# Fitting a minibinder to a small phosphatase

Target sequence: MKKVLFLCTGNYYRSRMAEEYFNHLCQEANLDYHADSRGISQSLEGNGNVGNIAHEVVEILKAIAVTCHSQNRKPISVSPQDFVEYDHIIALDRTEHLPMLNENFAAFADRVHYLNVGDVHVEPVYVAVVKLVKQIDSLFHNLNAGDKAF

Starting binder, 68 residues: MKLSRRERRRLEREERRKKRAENFPGIDEAMEESKKEYREELSDMSPEEIEEIFKDYPKLKEYFLSMD

A model of the two together, with the target as the first chain:
Amino acid sequence: MKKVLFLCTGNYYRSRMAEEYFNHLCQEANLDYHADSRGISQSLEGNGNVGNIAHEVVEILKAIAVTCHSQNRKPISVSPQDFVEYDHIIALDRTEHLPMLNENFAAFADRVHYLNVGDVHVEPVYVAVVKLVKQIDSLFHNLNAGDKAF
Amino acid sequence: MKLSRRERRRLEREERRKKRAENFPGIDEAMEESKKEYREELSDMSPEEIEEIFKDYPKLKEYFLSMD
Repeated sequence: MKKVLFLCTGNYYRSRMAEEYFNHLCQEANLDYHADSRGISQSLEGNGNVGNIAHEVVEILKAIAVTCHSQNRKPISVSPQDFVEYDHIIALDRTEHLPMLNENFAAFADRVHYLNVGDVHVEPVYVAVVKLVKQIDSLFHNLNAGDKAF
Repeated sequence: MKLSRRERRRLEREERRKKRAENFPGIDEAMEESKKEYREELSDMSPEEIEEIFKDYPKLKEYFLSMD
């Protein structure tokens, strides 16, 4: 089984949606891949986020008929171990996440692929979510066809 | 050059989003305020603009256009 890791800043919104959507596609197609998600920030407490996962993420997943399996887990910060455990590592917003990874995880930053899905203060949620599902569909299609992820 | 109603409303939404970033209340609260704003934004668009955004994702279109 191959493993994919999605990263955003807080592991509360974007990477959680990516994890659940990718795993949904894999289950439907019987593709032997598994995705997890982590936050690049090493300080996930006191960031204004309450509970396990953004409420609108759960609502959106329900609207597109994707079961949210991670609803009962809290955000988790990425560790150095994670960078060697996963076959593909994807950070959702290059502008935001490349500087963060270079500052705290410089040894691993070259192993990461970067998307352009902005946080709620960067772009409207509908813009970000449509971009996210399109790019995950493309990633899934490539892996399911036996091609390179990117 | 004068701004249309649509252009003024877009600039107002952008300014509110920037203000929230300066004093960020957490993602859930920011998303609730953003939900009111993007529904207004989508209501200002033509059917052709909406179709281009949500091409191939009709369930997302239904979700983001809903008034709940």

The target is a low molecular weight phosphatase family protein from Gammaproteobacteria, or possibly one domain of it. The site combines a helical face (I60, I64, V125, Y126, V129, V130, V133), the neighbouring acids E56 and E59, and loops around Y12, N49 and V120.

All structures and binding effects here are inferred by computation, and none is observed. Each trial makes swaps in the incumbent, the best binder so far.

## 1. M45D, Y57N, L60K, F64H

Problem: Binder M45 grazes target Y126, and Y57 hydrogen-bonds to target D137. L60 and F64 cover the target's helical valines and isoleucines. Can polar side chains serve here?

Solution: The variant is expected to be a much weaker binder, with no reliable docking arrangement. Placing polar groups against a greasy face probably costs too much hydration.

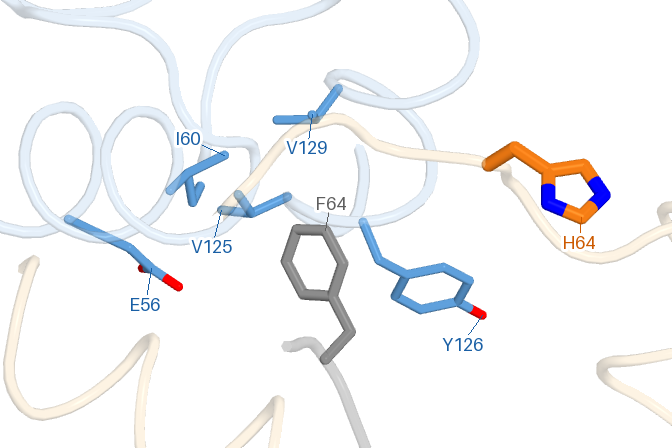
F64H overlaid on the earlier pose by target I60, V125, Y126 and V129, with old side chains gray, new ones orange and target residues blue. Dashes in these pictures mark polar contacts in a single prediction; the text counts only contacts that most of the models share.

## 2. F24A, P25E, M31Y, F64M

Problem: Binder F24 rests on target V120, P25 brushes G48, M31 touches Y13 and V125, and F64 meets I60, V125, Y126 and V129. What does reshaping these contacts do?

Solution: A much weaker binder is expected. A24 has no lasting contact, Y31 trades target Y13 for E56, and M64 keeps only Y126 and V129. Thinner hydrophobic packing may be responsible.

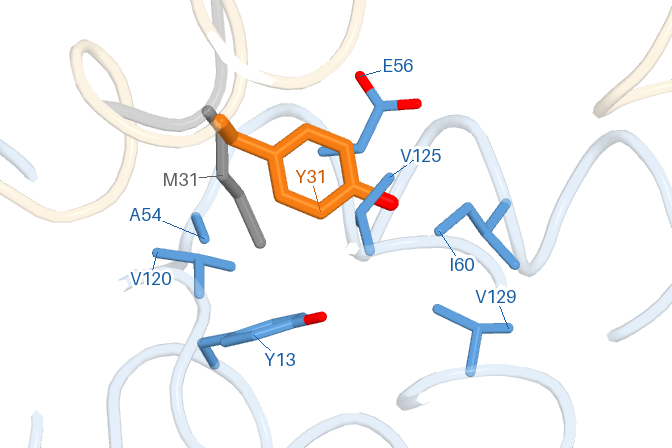
M31Y among target Y13, E56, V120 and V125.

## 3. I27R, L42I, I53D, F64I

Problem: Binder I27 lies against target Y12, Y13 and N49. L42, I53 and F64 all touch target Y126. How do two new charges and two isoleucines fare?

Solution: Predicted binding is about the same, so the incumbent stays. I42 loses contact and I64 retains only target Y126, but R27 forms a salt bridge with target D119, and D53's backbone hydrogen-bonds to K134. These gains may offset the lost packing.

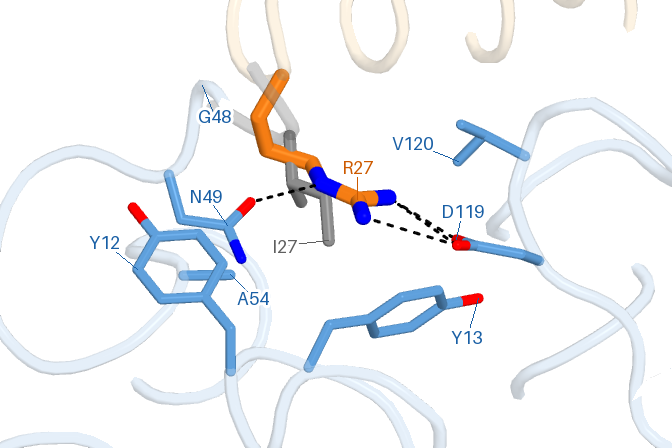
I27R near target Y12, G48, N49 and D119.

## 4. R17K, D28L, F54P, F64Y

Problem: Binder R17 touches target H121 and P124, and D28 hydrogen-bonds to Y12 and the H55 backbone. F54 and F64 both meet target Y126. What follows when all four change?

Solution: This design is expected to bind much more weakly and finds no dependable pose. Proline may disrupt binder helix 3, and leucine cannot make aspartate's side-chain hydrogen bonds, but neither effect is isolated.

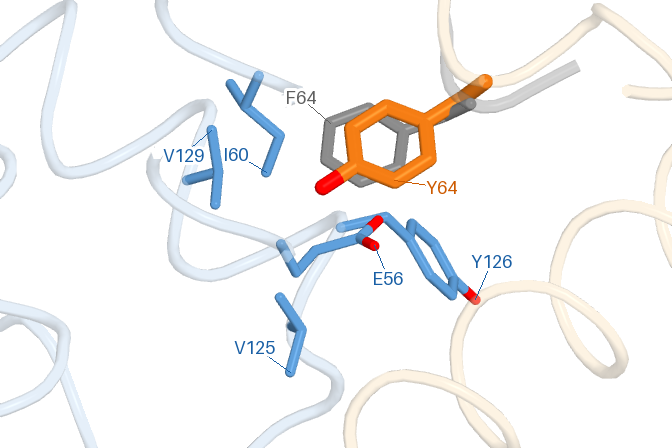
F64Y beside target I60, V125, Y126 and V129.

## 5. A21K

Problem: Binder A21, in helix 1, sits against target H121. Does a long, basic side chain matter here?

Solution: Little change in binding is expected, and the swap is not kept. K21 adds a hydrogen bond to target H121, perhaps worth little where water can compete.

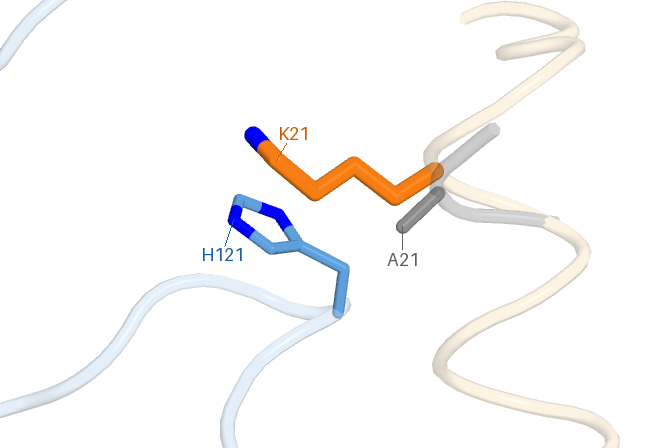
A21K next to target H121.

## 6. A21K, A30Q, S34E, Y38A

Problem: Binder A21 touches target H121. In helix 2, A30 meets target V120, S34 skims V120 and V125, and Y38 touches Y126 and hydrogen-bonds to E56. What if three side chains grow and one shrinks?

Solution: The result is expected to be a stronger binder, and all four swaps enter the incumbent. K21, Q30 and A38 still touch target H121, V120 and Y126, respectively. E34 lies against target V120, P124 and V125 and hydrogen-bonds to the V125 backbone, while binder K35 gains a salt bridge with target E56.

Glutamate plausibly suits the exposed backbone where that target helix begins. A21K alone changes little, but the credit cannot be divided further.

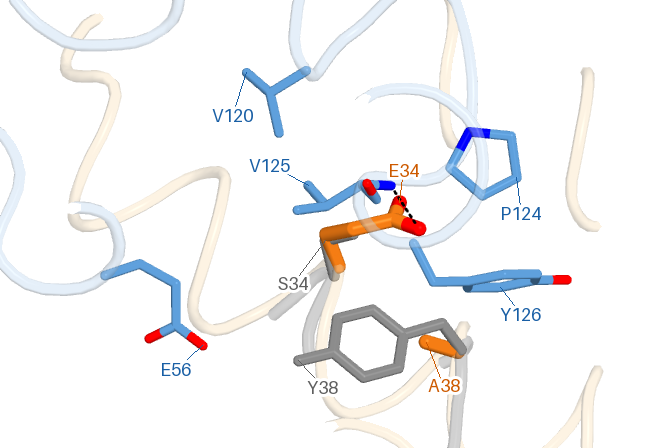
S34E and Y38A with target E56, V120, P124, V125 and Y126.

## 7. I27M, E34Q, K35Q, E41R

Problem: Binder I27 touches target Y12 and Y13, E34 bonds to the V125 backbone, K35 pairs with E56, and E41 hydrogen-bonds to Y126. How does helix 2 respond to altered charges?

Solution: Expect a weaker binder. M27 adds target V120 and Q34 makes additional backbone hydrogen bonds. However, Q35 replaces the salt bridge with a hydrogen bond, R41 scarcely reaches target Y126, and binder R17 loses loop contacts. The losses apparently outweigh the gains.

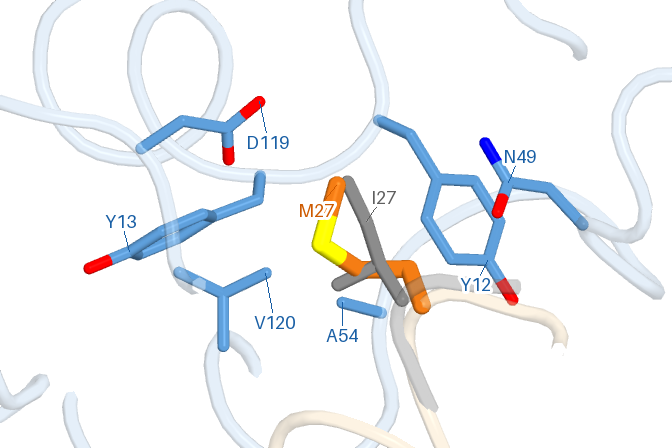
I27M near target Y12, Y13, N49 and V120.

## 8. R17M, K18P, K35I, E41A

Problem: Binder R17 spans target H121 to P124, K18 brushes H121, K35 pairs with E56, and E41 bonds to Y126. Can nonpolar residues do these jobs?

Solution: The variant is expected to be a weaker binder. M17, P18 and K21 all lose their hold on the target loop, possibly because proline distorts helix 1. I35 reaches target V125 but cannot form a salt bridge, and A41 gives up the hydrogen bond.

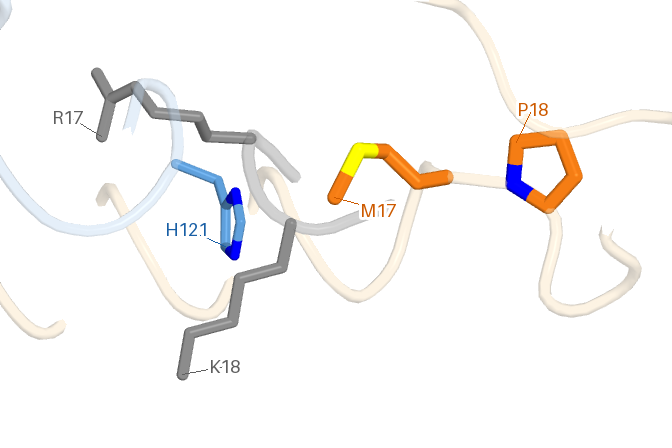
R17M and K18P by target H121, with the old binder overlaid on the new pose.

## 9. E37D

Problem: Binder E37, in helix 2, has no persistent contact with the target. Does shortening it by one carbon make a difference?

Solution: A stronger binder is expected, and D37 joins the incumbent. It makes no lasting contact either, so the interface contacts do not explain the gain.

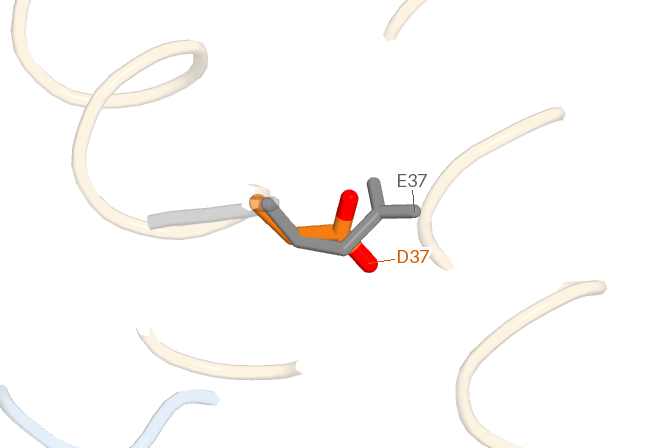
E37D, with no target residue close enough to draw.

## 10. D28F, E29P, M31F, K59P

Problem: Binder D28 bonds to target Y12 and H55, E29 grazes G48, M31 meets Y13, E56, V120 and V125, and K59 touches I64. What do two aromatic rings and two prolines bring?

Solution: This is expected to be a much weaker binder. F31 adds target A54, but F28 shifts to N49 and V50, abandoning its earlier partners. Both prolines make only glancing contact and may strain helices 2 and 4.

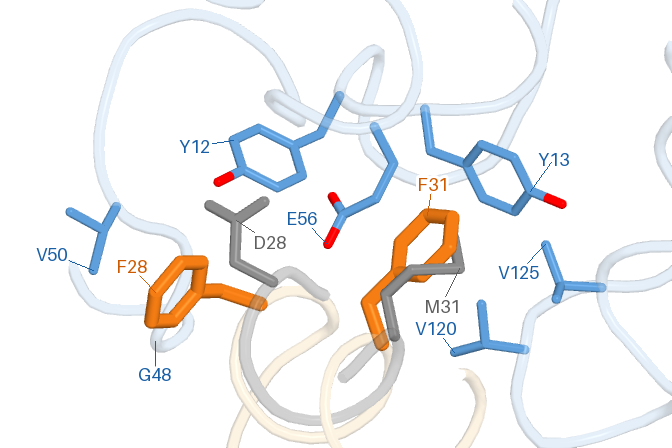
M31F and D28F among target Y12, Y13, V50, E56 and V125.

## 11. D28S

Problem: Binder D28 hydrogen-bonds to target Y12 and the H55 backbone. What happens with a small, neutral serine?

Solution: The binder is expected to be comparable, and D28 stays. S28 keeps the bond to target Y12 and finds the V50 backbone instead, suggesting that the charge is dispensable.

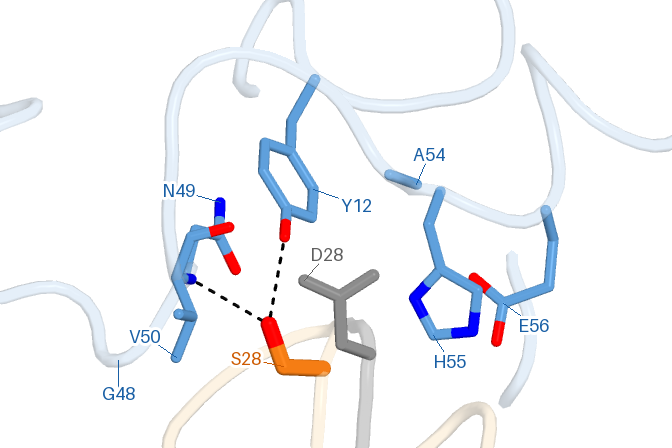
D28S near target Y12, V50 and H55.

## 12. Q30H, E34S, E41Q, K59E

Problem: Binder Q30 touches target V120, E34 covers V120, P124 and V125, E41 bonds to Y126, and K59 meets I64. Are these polar residues interchangeable with others?

Solution: Binding is expected to weaken. Binder H30, Q41 and E59 preserve their contacts, and S34 still bonds to the target V125 backbone. Yet S34 covers only V120, and binder R17 loses target H121 to E123, so a looser grip on that loop is a plausible cause.

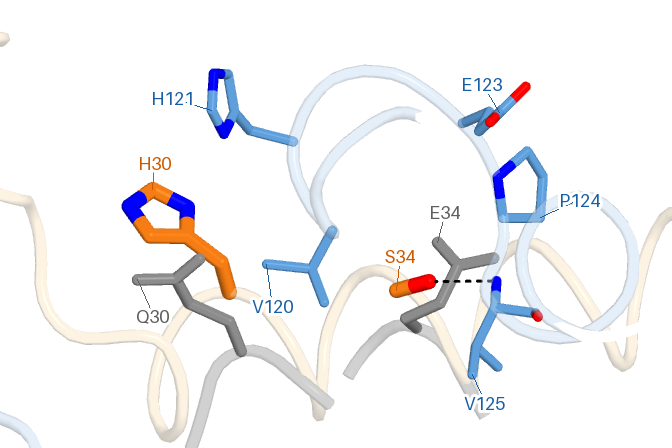
E34S and Q30H along target V120, H121, P124 and V125.

## 13. F54L

Problem: Binder F54, in helix 3, leans on target Y126 and V130. What does exchanging its ring for leucine do?

Solution: Predicted strength is essentially unchanged, and F54 remains. L54 only skims target V130, but binder Y57 now packs there and may compensate.

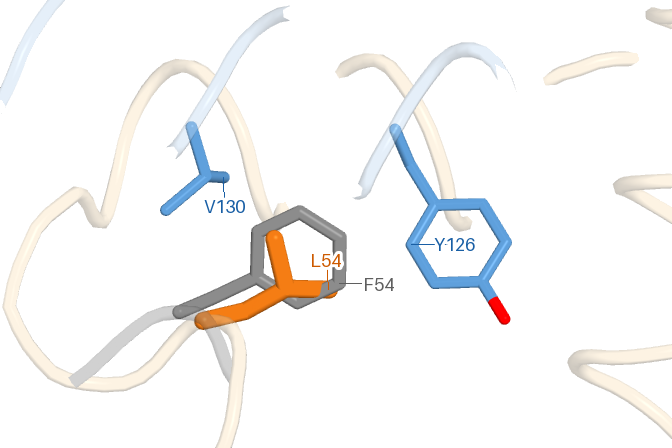
F54L beside target Y126 and V130.

## 14. Y63R

Problem: Binder Y63, in helix 4, hydrogen-bonds to target E56 and lies over E59, I60 and A63. How does arginine compare near these acids?

Solution: It is expected to give neither a stronger nor a weaker binder, and is set aside. R63 forms a salt bridge with target E56 but packs only against A63, probably an even exchange.

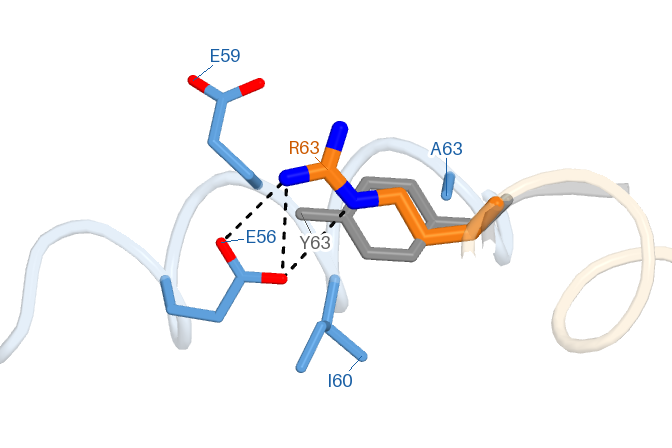
Y63R facing target E56, E59, I60 and A63.

## 15. R17L, E29T, Q30M, E34I

Problem: Binder R17 spans target H121 to P124, E29 brushes G48, Q30 touches V120, and E34 bonds to the V125 backbone. Does this region suit greasier partners?

Solution: A weaker binder is the expectation. L17 loses target P124, while T29 and M30 make no sustained contact. I34 still touches target V120 and V125 but cannot supply the hydrogen bond, which may contribute.

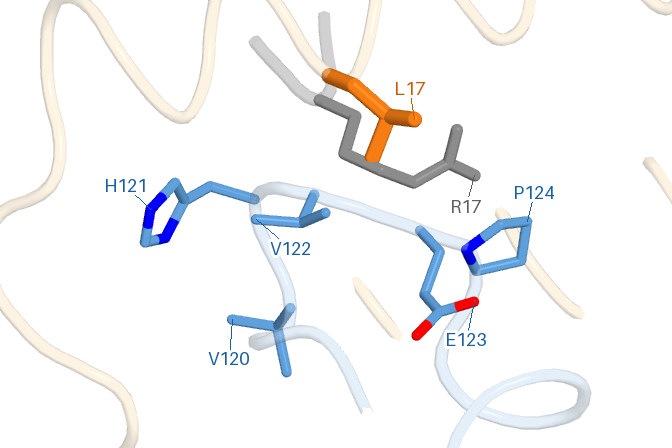
R17L alongside target V120 to P124.

## 16. Y63K

Problem: Binder Y63 bonds to target E56 and covers E59, I60 and A63. What does lysine offer?

Solution: An equivalent binder is expected, so Y63 stays. K63 forms a salt bridge with target E56 and still covers the other three, its carbon chain apparently standing in for the ring.

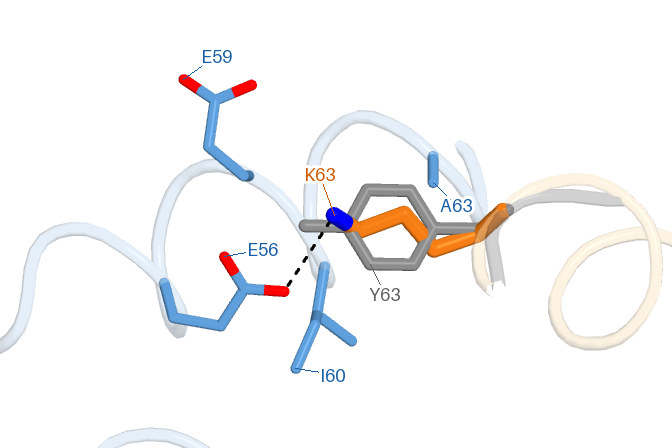
Y63K against target E56, E59, I60 and A63.

## What the target wants

The best design comes from trial 9 and carries A21K, A30Q, S34E, E37D and Y38A. It is expected to be a stronger binder than the start, with a confidently modelled interface.

Final sequence: MKLSRRERRRLEREERRKKRKENFPGIDEQMEEEKKDAREELSDMSPEEIEEIFKDYPKLKEYFLSMD

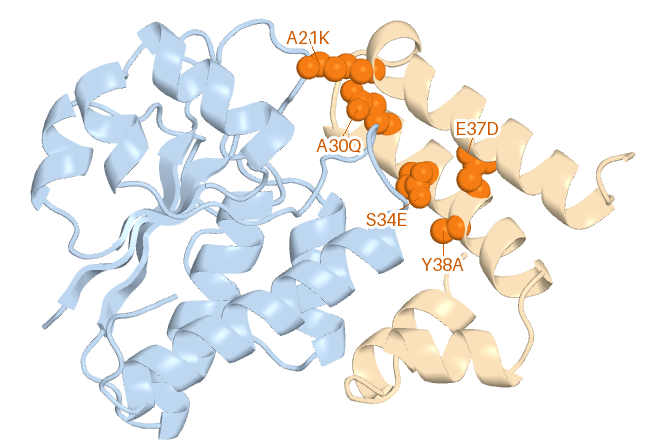
The final complex, with the target pale blue, the binder pale orange and side chains that differ from the start as orange spheres.

The predictions favor hydrophobic cover for the target's helical face, supplied by binder F54, Y57, L60 and F64. Leucine is tolerated at 54, as is isoleucine at 64 alongside other swaps.

Around the target's V120 loop and Y126, they favor binder R17, flexible M31, and glutamates at 34 and 41, although these are only varied in groups. Binder K35 supplies a counter-charge for target E56. Position 63 accepts tyrosine, arginine or lysine, and position 28 suits a small hydrogen-bonding residue, aspartate or serine. D37 is preferred without an evident contact.

The combinations to avoid, by these predictions, put prolines in helices, bulky side chains at binder 28 or 31, or several polar groups against the hydrophobic face, or loosen the hold on target H121 to P124.